Side-chain substitutions in a minibinder against a DOMON domain

The target was a DOMON domain-containing protein from Caenorhabditis angaria.

Target sequence: MLAKLFILLISINSAFSATCSFSRSNIVASWKYTNNAIQISFTNRNIQNNQWTAIAFGQSMQNLSVIIFQVMNNQVTVRTGVTTGYGPPTLDSSLKASPQYVNLSGTTLNAVVNVPMSFNGMQLSSCQTWNFVESGPIQNGAIGHHTSSPFSVNNVCPTQCR

Starting binder sequence: DDEDDEDLMESFRRFLRKNRRAIRRFARENGVDEDLLEKFLLFQYIGKDDGGGGNPQYSVPSPAQLRAMKRLFEELMQ

All structures and effects described here were computed from models of the interface, not measured.

The starting binder served as the first template, and round one introduced Tyr58Met. This loop tyrosine lay against the target's Val78, Pro99 and Val102 and paired its backbone with Val102. Predicted binding fell sharply. No reliable binding arrangement emerged, suggesting that a flexible methionine could not anchor the loop as the broad ring had.

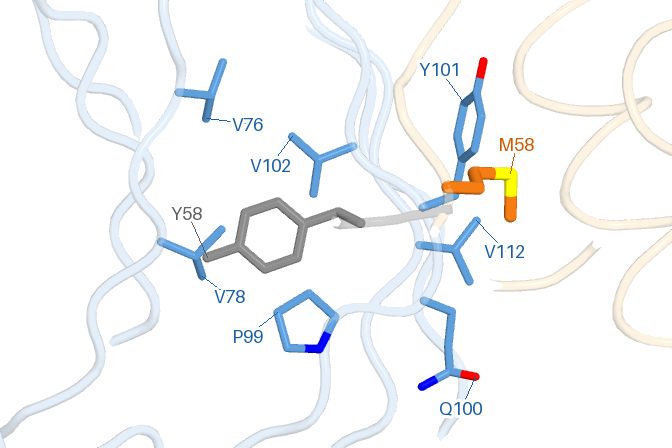
Tyr58Met overlaid on the template's pose near target Val78, Pro99 and Val102, with the old side chain gray, the new one orange and target residues blue. Only one of the repeated predictions is pictured each time, with dashes for its possible hydrogen bonds; only those that persist from model to model count as bonds in the text.

Round two tested Asp5Asn at a loop residue resting on target Ser23 and Arg24. The variant was predicted to be a better binder and became the template. Asn5 only grazed Ser23 and Arg45, while contacts shifted elsewhere. Removing a charge from the acidic N-terminus may have helped, but the contacts gave no clear explanation.

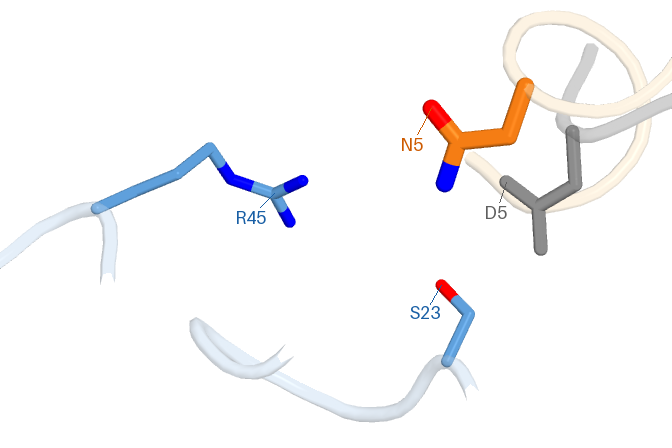
Asp5Asn beside target Ser23 and Arg45, with the earlier binder overlaid on the new pose.

Pro61Phe next replaced a loop proline that brushed target Gln100. The substitution was predicted to be neutral for binding and was not kept. The new ring met target Tyr101, but this extra contact apparently added little.

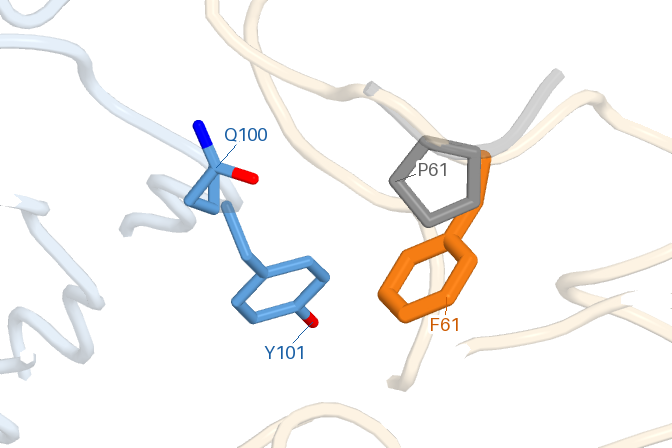
Pro61Phe near target Gln100 and Tyr101.

Phe43Leu altered a residue of the binder's second helix that sat against Tyr101, Asn110 and Val112 on the target's strands. The variant was expected to lose much of its affinity. It could not be placed on the target with confidence. Leucine, though also hydrophobic, probably could not cover this surface as a flat ring did.

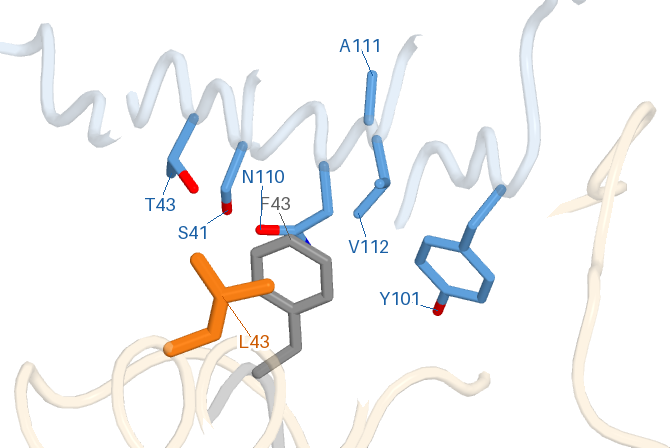
Phe43Leu among target Tyr101, Asn110 and Val112.

Round five made Gly51Glu, in a loop that skimmed target Tyr101 and Asn103. The change was computed to reduce affinity. Glu51 found no stable partner, and binder Asp49 lost its hydrogen bond to target Asn110. Another acid beside Asp49 and Asp50, or the loss of glycine's flexibility, may have disturbed the loop.

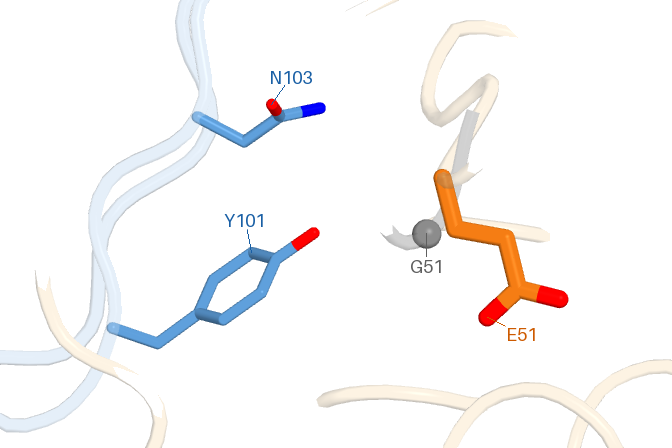
Gly51Glu near target Tyr101 and Asn103.

Asp35His+Lys39Arg changed two residues of the second helix. Asp35 formed a salt bridge with target Lys32, while Lys39 hydrogen-bonded to Ser30 and lay across Ser41 and Val112. Predicted binding went down. His35 still touched Lys32 but without the salt bridge, and Arg39 kept the lysine's contacts while bringing positive charge close to Lys32. Either electrostatic change could have been responsible.

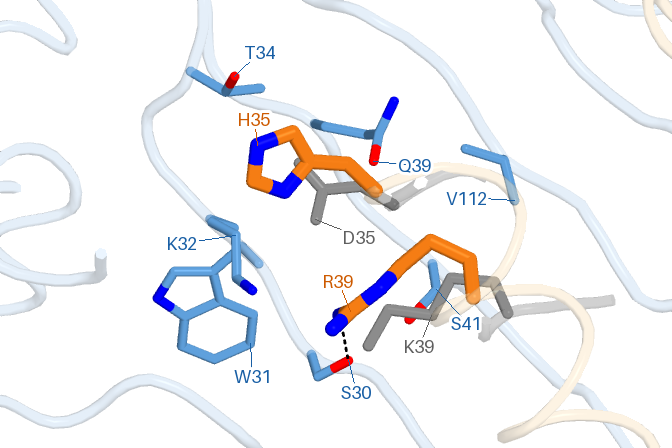
Asp35His+Lys39Arg facing target Ser30, Lys32, Ser41 and Val112.

Lys39Ala+Ser59Gln removed the same lysine and replaced a loop serine in light contact with target residues Gln100 to Val102. This variant was modelled as a better binder and became the template. Both new residues touched the target only lightly, and the bond to Ser30 disappeared, but binder Leu8, Met9 and Arg13 picked up contacts with target Val28 and Ser21. Shedding a long, positive side chain near target Lys32 may have helped, although neither substitution was tested alone.

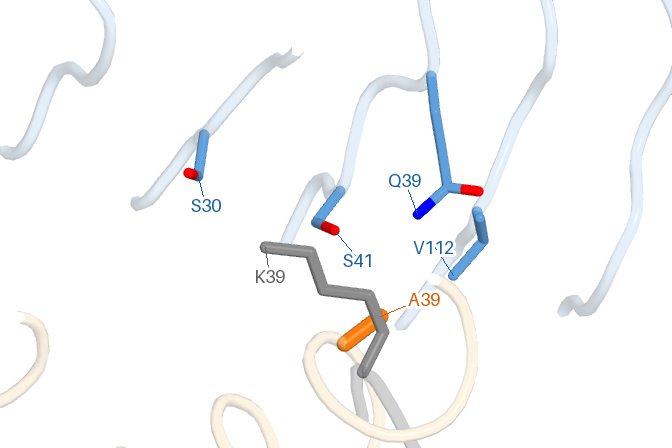
Lys39Ala near target Ser30, Gln39, Ser41 and Val112.

Round eight tried Asn5Phe, where the asparagine grazed target Ser23, Ser25 and Arg45. It was predicted to be neutral, and Asn5 stayed. The ring spread over target Ser21, Phe22, Ser23 and Val28, but Leu8, Met9 and Arg13 lost their contacts there. One set of interactions seemed to have been traded for another.

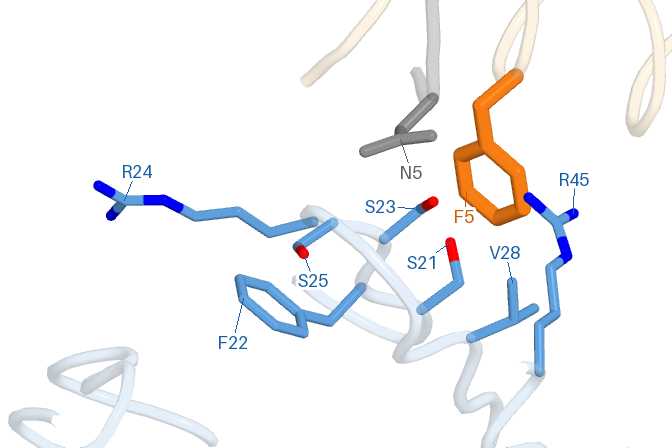
Asn5Phe beside target Ser21, Phe22, Ser23 and Val28.

Asp33Trp+Phe43Tyr combined a change at a loop residue just reaching target Gln39 with one at the ring now contacting Ser41, Tyr101, Asn110, Ala111 and Val112. A large loss of affinity was predicted. The model gave no dependable complex. A hydroxyl may have fitted poorly in the close packing around position 43, but the bulky tryptophan could also have been the cause.

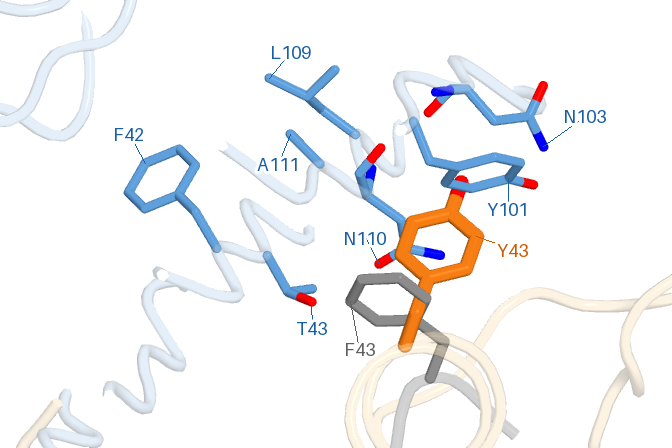
Phe43Tyr overlaid on the template's pose near target Tyr101, Asn110 and Ala111.

Glu38Phe+Phe40Asn replaced two helix residues, one salt-bridged to target Lys32 and the other resting on Tyr101. Together they were computed to reduce affinity greatly. The binder's position on the target was left uncertain. A charge pair and an aromatic contact had been removed at once, so their contributions could not be separated.

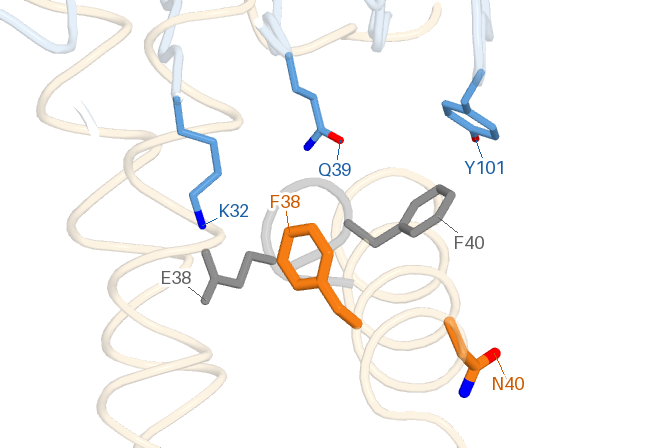
Glu38Phe+Phe40Asn overlaid on the template's pose near target Lys32 and Tyr101.

Round eleven made Ala39Leu, where alanine lightly touched target Gln39, Ser41 and Val112. Predicted binding dropped steeply. Leucine pressed against all three, but binder Asp35 lost its hydrogen bonds to Thr34 and Gln39, and Glu38 lost its salt bridge. Unlike alanine or the slender lysine, the branched side chain probably wedged the helix away from these polar partners.

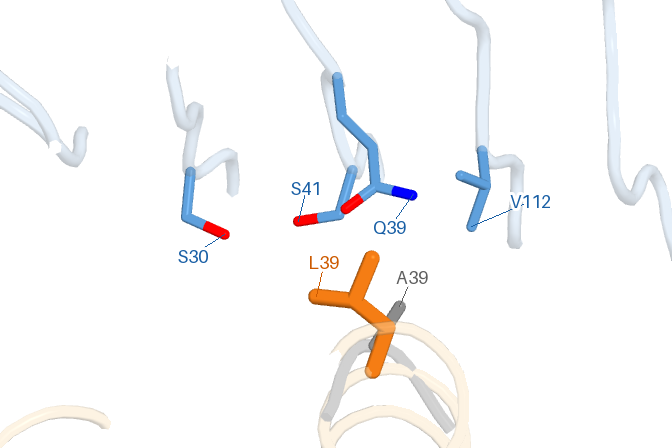
Ala39Leu against target Gln39, Ser41 and Val112.

Asp2Glu lengthened an N-terminal residue that had no persistent contact with the target. The variant was predicted to bind better and became the template. Glu2 also stayed clear of the target, although binder Leu36 gained contact with Gln100 and the backbone of Lys48 bonded to Ser105. These distant changes did not reveal how the substitution acted.

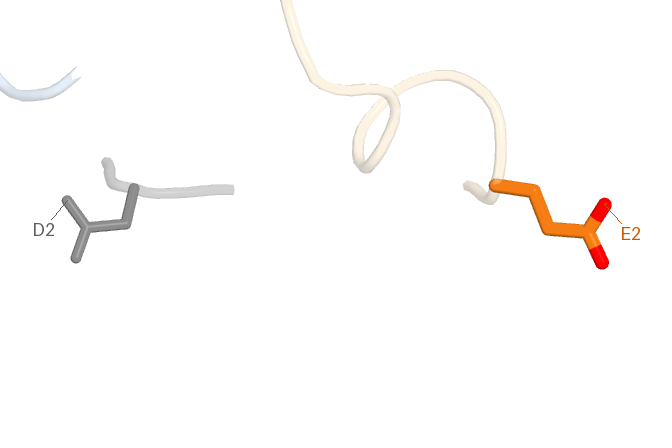
Asp2Glu, with the earlier binder overlaid on the new pose and no target residue near enough to draw.

Gly51Glu+Tyr58Lys revisited two loop positions. Gly51 brushed target Tyr101, while Tyr58 contacted Thr77, Val78, Pro99 and Val102 and hydrogen-bonded to the backbones of Val78, Tyr101 and Val102. The pair was predicted to be highly detrimental. Glu51 merely grazed Ser105, and Lys58 only skimmed Pro99 and Gln100. Since Gly51Glu alone had carried a smaller penalty on an earlier template, losing the tyrosine probably added to the damage.

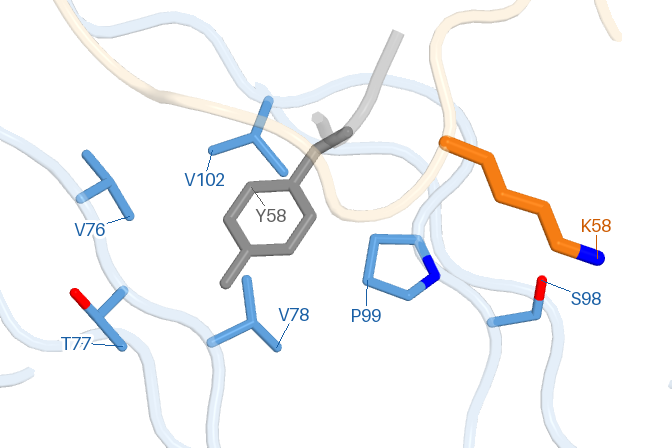
Tyr58Lys near target Thr77, Val78, Pro99 and Val102.

Round fourteen tested Glu38Tyr at the glutamate paired with target Lys32. The variant was expected to lose affinity. Tyrosine made only glancing contact with the lysine, suggesting that the negative charge had been the useful feature.

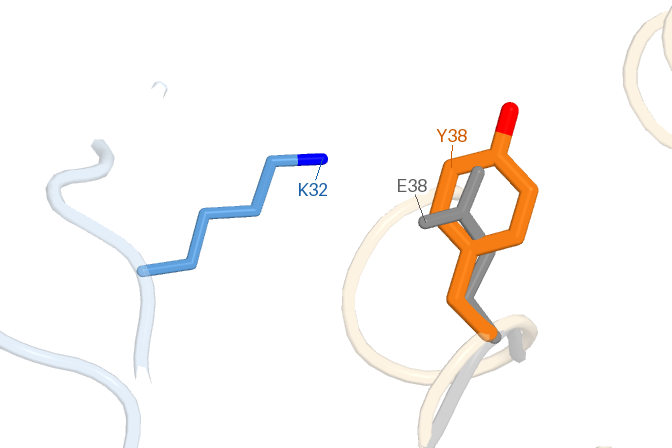
Glu38Tyr beside target Lys32.

Gly54Trp placed a large ring at a loop position lightly touching target Val102 and Asn103. The change was computed to be affinity-neutral and was not adopted. Trp54 settled on Tyr101 and its neighbours made new hydrogen bonds, but binder Phe40 lost contact with Tyr101 and Leu36 with Val112. Gains and losses apparently cancelled.

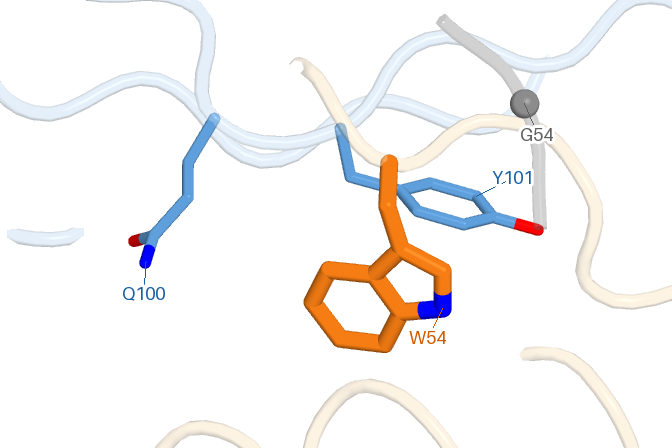
Gly54Trp near target Gln100 and Tyr101, with the earlier binder overlaid on the new pose.

Leu36Asn changed a helix residue nestled against target Gln100 and Val112. Predicted binding fell markedly. Asparagine hydrogen-bonded to target Gln39 instead, and neighbouring Asp35 lost its packing on Lys32 and its backbone bond to Gln39. The new polar bond was probably a poor exchange for hydrophobic cover over Val112.

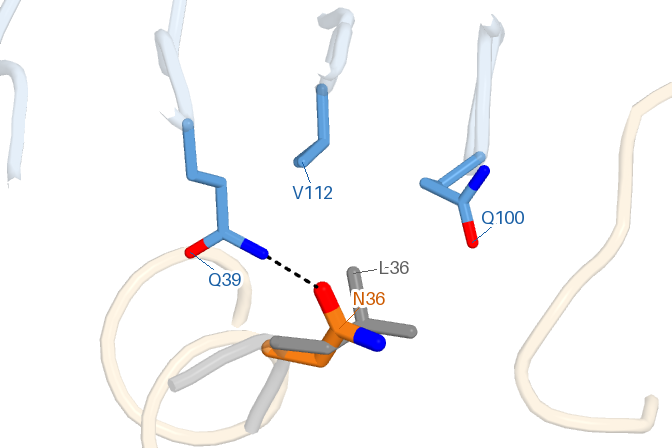
Leu36Asn among target Gln39, Gln100 and Val112.

The best design was therefore the round twelve template, Asp2Glu+Asp5Asn+Lys39Ala+Ser59Gln. Its interface was modelled with confidence, and it was predicted to bind far better than the starting binder.

Final binder sequence: DEEDNEDLMESFRRFLRKNRRAIRRFARENGVDEDLLEAFLLFQYIGKDDGGGGNPQYQVPSPAQLRAMKRLFEELMQ

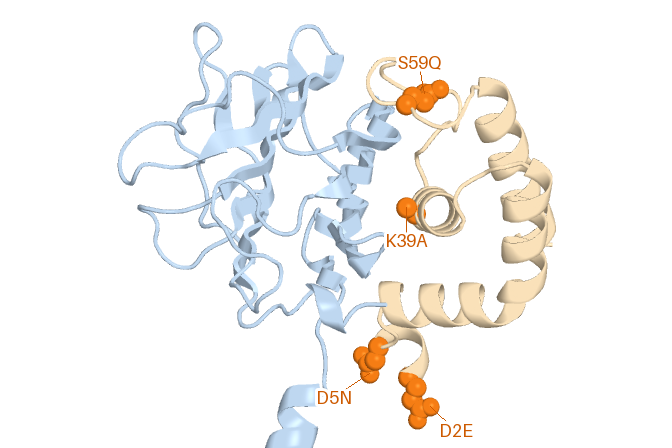
The final complex, with the target pale blue, the binder pale orange and the substituted side chains as orange spheres.

Overall, the predictions favored a binder that covered the target's strands with hydrophobic side chains: Phe43 over Tyr101, Asn110 and Val112, Leu36 on Val112, and Tyr58 against Val78, Pro99 and Val102. Phe40 also lay on Tyr101, though it was never changed alone. Around this core, the models favored acids at binder positions 35 and 38 facing target Lys32, with the clearer evidence for Glu38. They also favored Gly51 beside the Asp49 and Asp50 pair that bonded to target Asn103, Ser105 and Asn110. Alanine suited position 39, an uncharged residue suited position 5, and glutamate was preferred at position 2 for no evident reason.

The changes to avoid, by these predictions, were removing the rings at 43 or 58, making 36 polar, putting branched bulk at 39 and giving up charge pairing with Lys32. Extra aromatic rings at 5, 54 and 61 made new contacts but brought no predicted gain.